The target is a DUF3139 domain-containing protein from Brochothrix, or possibly one domain of it.

Target sequence: MDNKIKVSVLIMLMVLSYLYFFKFHEYEAMKEINRTIVKQGLHRNDILRQTKLKKDRNRDVYYSEIIFKDDVNTVYTYFYSHSRKAVPFQISITSFNSKNKSPKHSSIYDIKKSLLNNDILY

The site lies mainly on beta strands and their neighbouring loops, where hydrophobic and charged side chains sit close together. The binder is an antibody Fv.

Starting heavy and light chains: VH: QVQLVQSGAEVKKPGSSVKVSCKASGGTLIGFYVSWVRQAPGQGLEYLGWIYPLLDSTKYNEKFKGRVTITADKSTSTAYMELSSLRSEDTAVYYCARGYRSSLFGEADFYWGQGTMVTVSS VL: DVVMTQSPLSLPVTLGQPASISCRSSQSLVDDDGDNLLYWFQQRPGQSPRRLIYKASNRASGVPDRFSGSGSGTDFTLKISRVEAEDVGVYYCMQDLQNPYTFGQGTKLEIK

Here is the predicted structure of the unmutated complex.
Amino acid sequence: MDNKIKVSVLIMLMVLSYLYFFKFHEYEAMKEINRTIVKQGLHRNDILRQTKLKKDRNRDVYYSEIIFKDDVNTVYTYFYSHSRKAVPFQISITSFNSKNKSPKHSSIYDIKKSLLNNDILY
Amino acid sequence: QVQLVQSGAEVKKPGSSVKVSCKASGGTLIGFYVSWVRQAPGQGLEYLGWIYPLLDSTKYNEKFKGRVTITADKSTSTAYMELSSLRSEDTAVYYCARGYRSSLFGEADFYWGQGTMVTVSS
Amino acid sequence: DVVMTQSPLSLPVTLGQPASISCRSSQSLVDDDGDNLLYWFQQRPGQSPRRLIYKASNRASGVPDRFSGSGSGTDFTLKISRVEAEDVGVYYCMQDLQNPYTFGQGTKLEIK
């Protein structure tokens, strides 16, 4: 096999490995978001809609938006932040109810209360 | 229903600073954007910046390059906008607005405060 | 910055007749989800602005159905099917796809 072909294959493998590494970080964020949903006592079957994982460069976080089948007027946003890597604040949850009613499932929108509310998953 | 109540009108001299407050009542600022927009007399609307208090994240219009500072106090549900090195062309009504952004909901929240007149005169 | 251009800037309309306001952006307002991040606001005389239309074509809560938005990419339209006296004011389009958020110049709607 020609040495130029061996170098080209090696470069391609390095590029593919590089791309896989970046995808792994997205996977870790989604894994932690899914783990938090389970800790809230919810399952994949309870999800009506969910966005794919997004990165918000303006806020420097990963996030996914979810609507649950039993709370169709509320959107829940799960944030994963590396800058908040201390357990239990790696995950933050906000919600918005379009009817101005209380969300059915607990959310963490007051950061000061997250540790005092032991039923809030992180 | 949420209300955004802003601080009262101010008259300022050139070269000084102004700090306008925006307090949410009947709601929260956590999990929402708070944007600042101004309107010179007889003119259109001009964006200054926003804060996302949950993540303590800000973004500014570069036109104002270091003259504008946006902060929030999560415990009092109050956002602040400070504009320094005031000039006569900074005379305007300054508005805050609370918004929610979601790719899953058709409706997004966006409520304006009553506005604060800032007059800059020698 | 994304430049937002409205036309007309002044729109006298006979009561009960339709009105149409155009907004053009200097670049596409379509986000990664396929949504057009274009908004319409109404500012009545002496009042704060209020949102009419979000994501180009969706009426905000409490907005009468005589208001409608259409368009995509760079060209957008706000229509009022039958103008009422309470519709007097200035109408602005806005984009929030890119920082800084930018507004059109405004269209002043008046009753003839």

All structures and binding effects here come from computer models, and none is measured. Numbering is sequential along each chain, and binder residues are labelled heavy or light. Each step mutates the reference, meaning the best design so far, and its mutations carry forward only if they improve on it.

Q: Is the heavy Y52D/L55T/Y100T/S103H version a better binder than the starting design?

A: No, it is predicted to be far poorer. In the reference, heavy Tyr52 and Leu55 lie against target Arg59 and Phe79, heavy Tyr100 hydrogen-bonds to target Thr77, and heavy Ser103 to target Lys54 and Glu65. The variant cannot be placed reliably, perhaps because so much packing surface is lost at once.

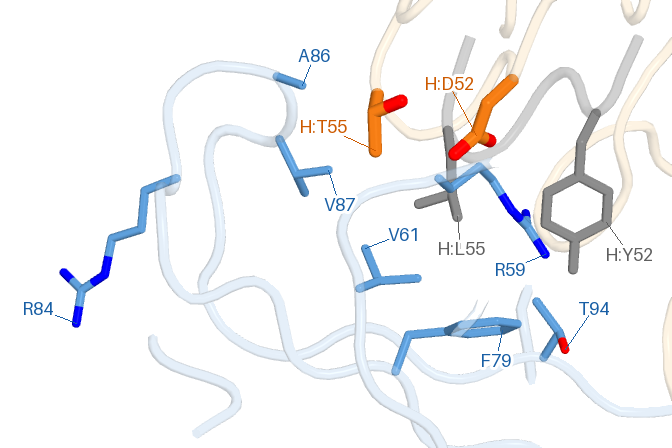
Heavy Y52D/L55T near target Arg59, Val61 and Phe79, with old side chains gray, new ones orange and target residues blue. Each close-up shows one of several predicted models, with close polar atoms joined by dashes; some don't hold up in repeat predictions, and the text doesn't count them.

Q: Does heavy G31S/L54D/F105I with light D33W weaken or strengthen the grip?

A: It greatly weakens the predicted grip, leaving no dependable pose. Heavy Leu54 had rested on target Phe79 and Thr94, where a charge may be unwelcome, and tryptophan cannot keep the salt bridge from light Asp33 to target Lys54. The individual effects cannot be separated.

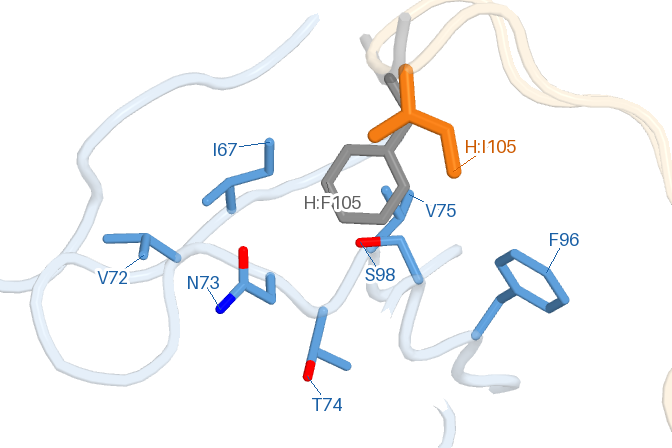
Heavy F105I near target Ile67, Val75 and Phe96.

Q: What's the binding verdict on heavy I30T/Y33E/S103P/A108V?

A: Unfavorable: much weaker predicted binding, with an uncertain pose. Heavy Ser103 had bonded to target Glu65 through both side chain and backbone. Proline lacks the hydroxyl and the backbone NH, so it may disrupt that arrangement, though the other mutations could also contribute.

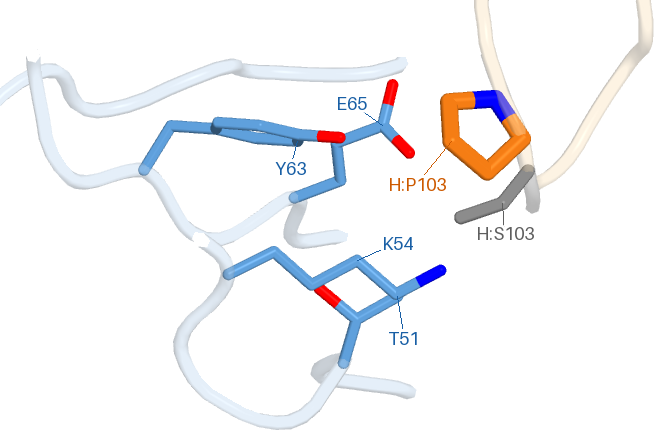
Heavy S103P near target Lys54 and Glu65.

Q: Does heavy Y100V/L104T/E107L/D109N make the antibody bind better?

A: No, it is expected to bind far worse, and no convincing pose emerges. Heavy Leu104 had nestled among target Arg49, Thr51, Glu65, Ile66 and Ile67, while heavy Tyr100 and Asp109 met target Phe96. Smaller side chains at heavy 100 and 104 plausibly leave these surfaces poorly covered.

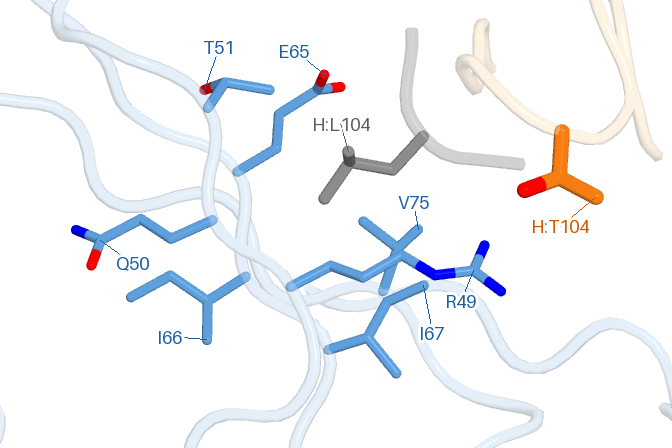
Heavy L104T, laid onto the reference pose, near target Arg49, Thr51 and Ile67.

Q: Tell me if heavy F105R compromises binding.

A: No, predicted binding is about the same, so the reference stays. Heavy Phe105 had spread over a target patch including Ile67, Val75 and Phe96. Arginine keeps contact with target Asn73 and Val75 and hydrogen-bonds to the backbone of target Val72, which may offset the lost packing.

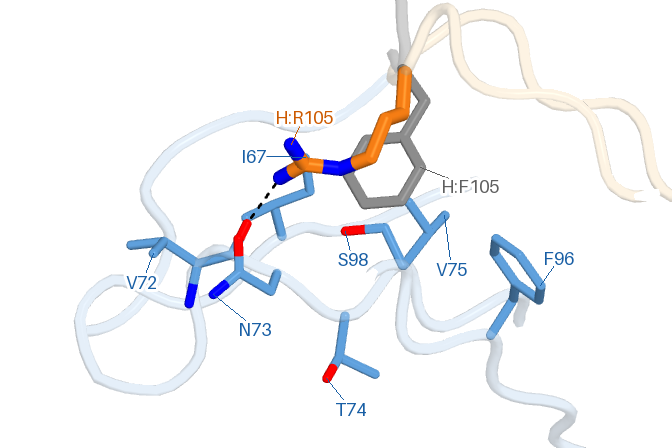
Heavy F105R near target Val72, Asn73 and Val75.

Q: Is the heavy I30W version a better binder than the reference?

A: No, they are predicted to be on par. Both side chains lean on target Tyr109, so the larger ring finds no new partner. Heavy Trp50 and Tyr52 lose touch with target Asn58 and Arg59, respectively, at no evident net cost.

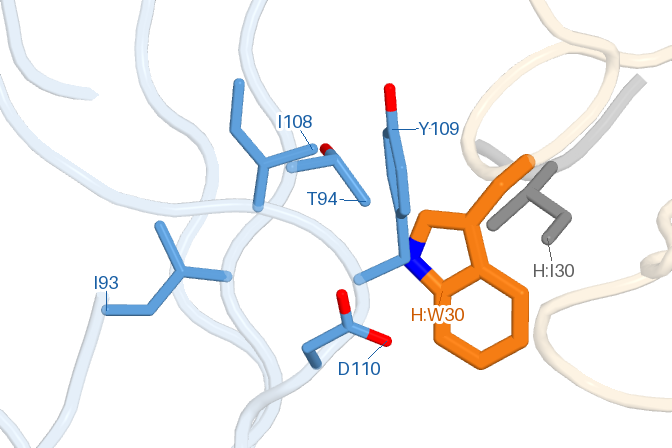
Heavy I30W near target Ile108, Tyr109 and Asp110.

Q: Does heavy Y52F/S102R loosen or tighten the hold on the target?

A: It loosens the modelled hold sharply, and the pose is unresolved. The mutations remove the hydroxyls of heavy Tyr52 and Ser102, which had hydrogen-bonded to target Arg59 and Glu65, respectively. Arginine complements glutamate in charge but may be too long for the space serine occupies.

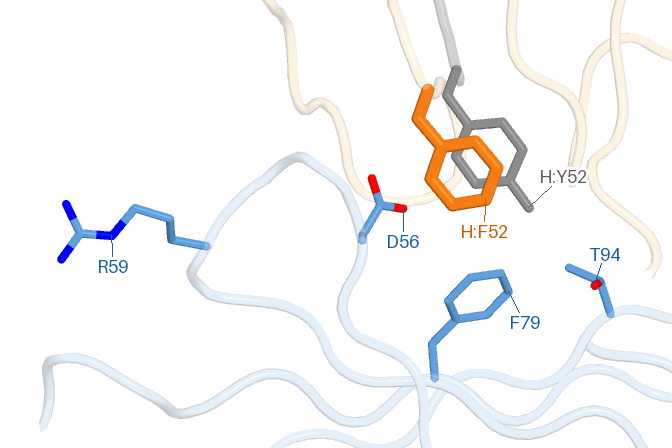
Heavy Y52F near target Arg59 and Phe79.

Q: What's the verdict on heavy L55F?

A: Favorable: stronger predicted binding, and this becomes the reference. Heavy Phe55 keeps leucine's contacts with target Arg59, Val61 and Phe79 and extends to Val87 and Ser92. The ring appears to fill this partly hydrophobic patch better, even though heavy Leu54 loses contact with target Phe79 and Thr94.

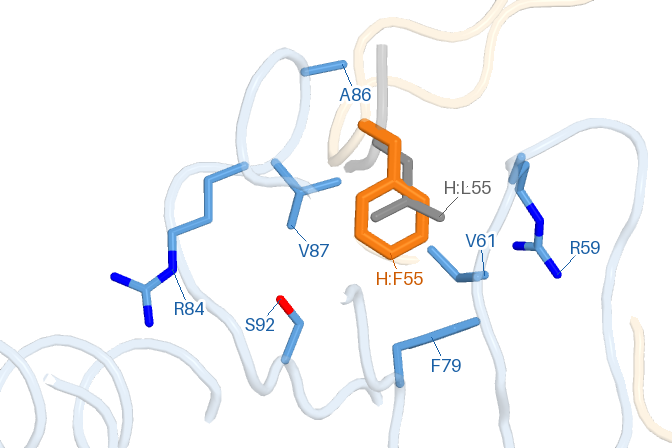
Heavy L55F near target Val61, Phe79, Val87 and Ser92.

Q: Does heavy S102R/F105S improve binding?

A: No, computed binding falls steeply, with no trustworthy pose. Serine offers little of the surface that heavy Phe105 laid against target Ile67, Val75 and Phe96. Heavy S102R also recurs from step 7, raising suspicion that arginine fits badly beside target Glu65, though neither step isolates it.

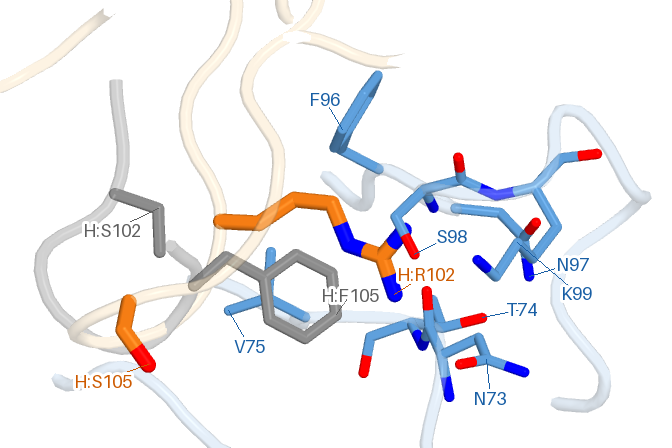
Heavy S102R/F105S, laid onto the reference pose, near target Val75, Phe96 and Ser98.

Q: Tell me whether heavy S103A/A108V harms binding.

A: No, predicted binding is intact, and the reference is unchanged. Heavy Ala103 gives up serine's side-chain hydrogen bonds to target Lys54 and Glu65 but retains the backbone bond to Glu65, suggesting that the hydroxyl is dispensable. Heavy Val108 makes no lasting target contact.

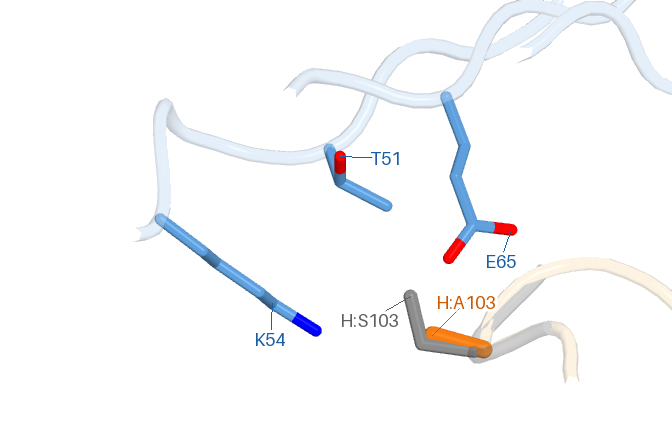
Heavy S103A near target Thr51, Lys54 and Glu65.

Q: Is heavy I30T/F55L/Y100L/F105M a better binder than the reference?

A: No, it is predicted to be poorer. Heavy Leu55 reaches only target Val61 and Phe79, and heavy Leu100 keeps target Phe96 but loses tyrosine's hydrogen bonds to Thr77 and Thr94. These seem the likelier causes, since heavy Met105 retains phenylalanine's partners and heavy 30 has no persistent contact before or after.

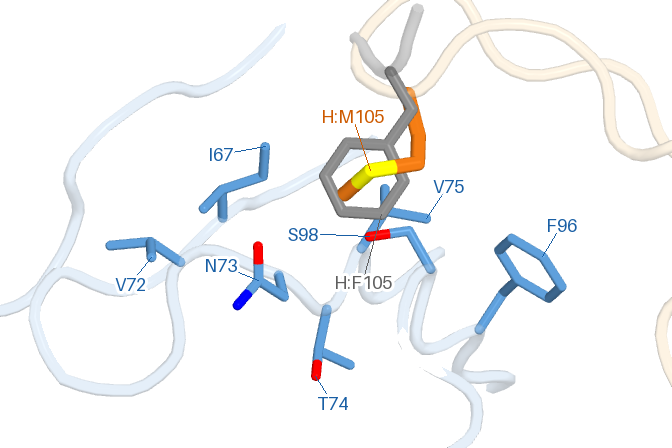
Heavy F105M near target Ile67, Val75 and Phe96.

Q: Does heavy Y52F/F55L/S57D/E107Y weaken or strengthen the grip?

A: It weakens the predicted grip. Heavy Asp57 forms a salt bridge with target Arg59 but also sits near the like charge of target Asp56. Meanwhile, heavy positions 33, 52 and 55 all let go of that arginine. The new bridge apparently cannot repay the lost packing and possible repulsion.

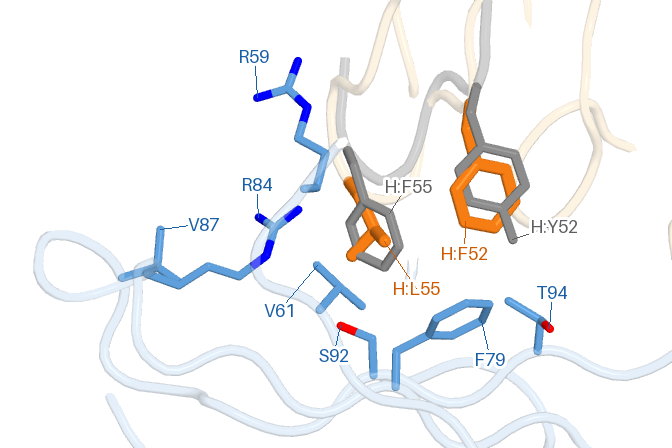
Heavy Y52F/F55L near target Arg59, Val61 and Phe79.

Q: What's the binding verdict on heavy F32Y/S103A/F105I/G106I?

A: Favorable: predicted binding strengthens, and all four mutations enter the reference. Heavy Tyr32 still meets target Phe96, heavy Ala103 keeps the backbone bond to target Glu65, and heavy Ile105 covers a reduced patch at target Val75 and Phe96. Heavy Ile106 has no regular target partner. Heavy Leu54 regains target Phe79, while heavy Tyr100 loses contacts, including its bond to target Thr77. These changes do not readily explain the gain.

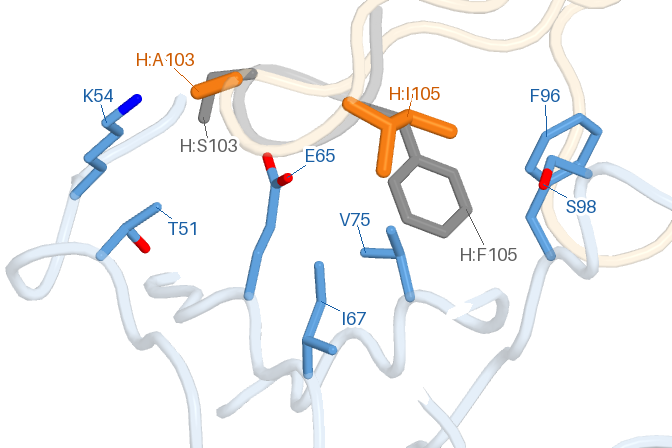
Heavy S103A/F105I near target Glu65, Val75 and Phe96.

Q: Does heavy G99R with light D96E make the antibody bind better?

A: Yes, predicted binding goes up, and both join the reference. Neither position steadily touches the target, before or after. However, heavy Tyr100 gains hydrogen bonds to target Thr77 and Thr94 and contact with Ser95, while heavy Phe55 loses target Val87. An indirect effect on loop shape is plausible, but neither mutation can be credited alone.

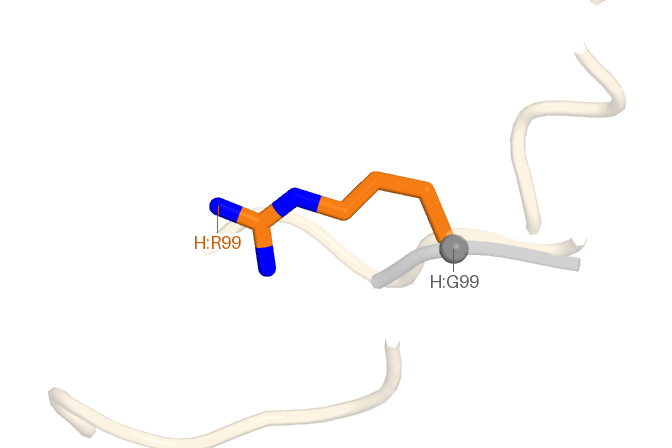
Heavy G99R, with no target residue close enough to be drawn.

Q: Tell me if heavy Y52V/F55L/S57M/Y100W compromises binding.

A: Yes, predicted binding suffers badly, and the pose shifts. Heavy Val52 no longer reaches target Arg59 or Phe79, and heavy Leu55 retains only target Phe79 and Ser92. Heavy Trp100 touches target Phe96 without tyrosine's hydrogen bonds, suggesting that an aromatic ring alone does only part of the job.

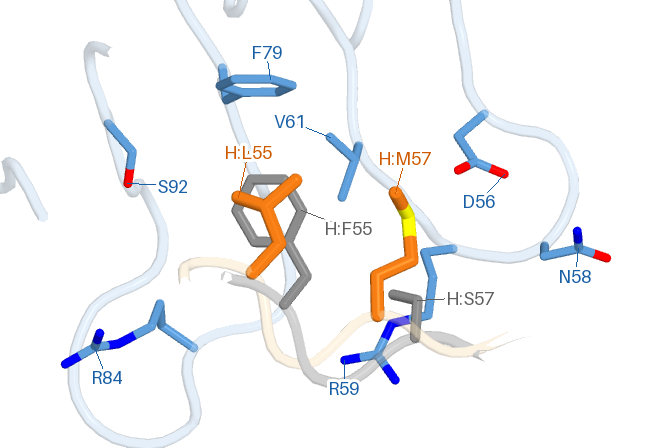
Heavy F55L/S57M near target Arg59, Phe79 and Ser92.

Q: Is the heavy Y33D/Y52V/F55V/S57P version better than the reference?

A: No, it is a far poorer binder in the models. All four positions lose target Arg59 as the antibody moves, leaving heavy Val55 against target Phe79 and heavy Pro57 against target Asp60. Heavy Asp56 gains a salt bridge to the arginine, which seems a poor substitute for the aromatic rings that surrounded it.

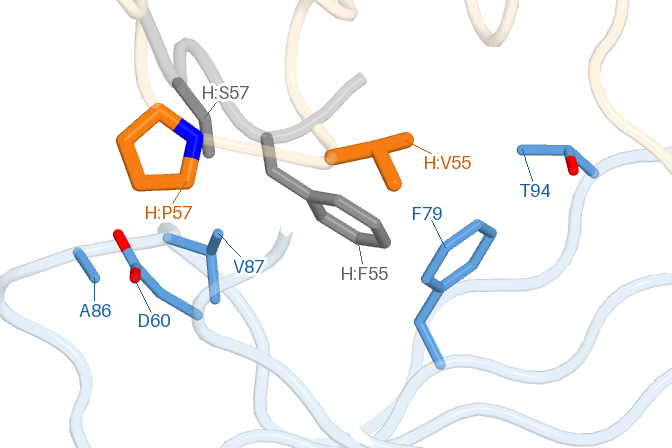
Heavy F55V/S57P near target Asp60 and Phe79, with the reference laid onto the variant's pose.

Q: Does heavy S57T/Y100R weaken or strengthen binding?

A: It weakens predicted binding. Heavy Thr57 rests against target Arg59 just as serine did. Heavy Arg100 still touches target Phe96 but loses Ser95 and the hydrogen bonds to Thr77 and Thr94, making it the more likely cause.

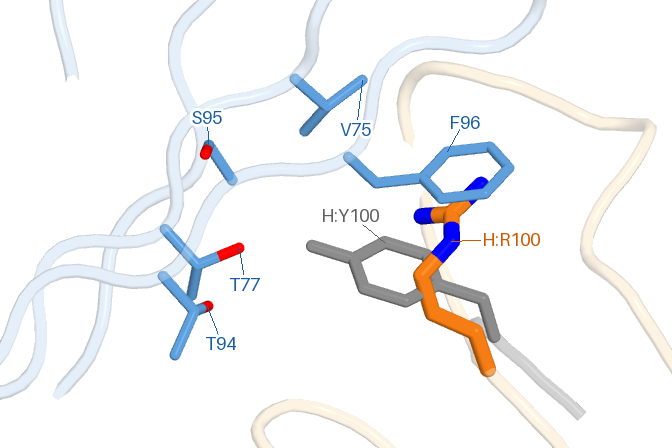
Heavy Y100R near target Thr77, Thr94 and Phe96.

The best design overall is the reference from step 14, carrying heavy F32Y/L55F/G99R/S103A/F105I/G106I and light D96E. It is predicted to bind far better than the starting design, and its interface is modelled with confidence.

Final heavy and light chains: VH: QVQLVQSGAEVKKPGSSVKVSCKASGGTLIGYYVSWVRQAPGQGLEYLGWIYPLFDSTKYNEKFKGRVTITADKSTSTAYMELSSLRSEDTAVYYCARRYRSALIIEADFYWGQGTMVTVSS VL: DVVMTQSPLSLPVTLGQPASISCRSSQSLVDDDGDNLLYWFQQRPGQSPRRLIYKASNRASGVPDRFSGSGSGTDFTLKISRVEAEDVGVYYCMQELQNPYTFGQGTKLEIK

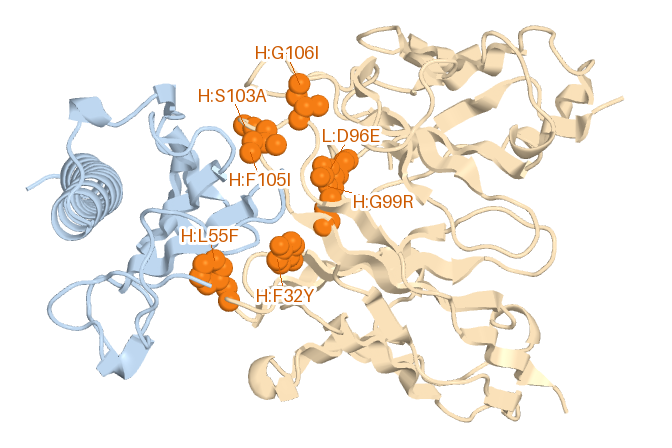
The whole final complex, with the target pale blue, the binder pale orange and side chains that differ from the start as orange spheres.

What the predictions favor on this target is an interface carried mostly by the heavy chain. Heavy Tyr33, Tyr52 and Phe55 gather around target Arg59, and the latter two also cover target Phe79. Phenylalanine at heavy 55 has the clearest support, as the only mutation that improves the design when tried alone.

In the heavy CDR3 loop, the favored designs keep Tyr100, which combines packing on target Phe96 with hydrogen bonds to target Thr77 and Thr94. Every variant replacing it fares worse, although always with other mutations present. They also keep small residues at heavy 102 and 103 bonded to target Glu65, hydrophobic heavy Leu104 beside target Ile67, and acidic light Asp33 opposite target Lys54. Heavy 30 and 105 look more tolerant, and positions outside the contact surface can help too.

The predictions argue against shrinking the aromatic cluster or trading its packing for a salt bridge. More tentatively, since these appear only in combinations, they disfavor aspartate at heavy 54, arginine at heavy 102 and proline at heavy 103.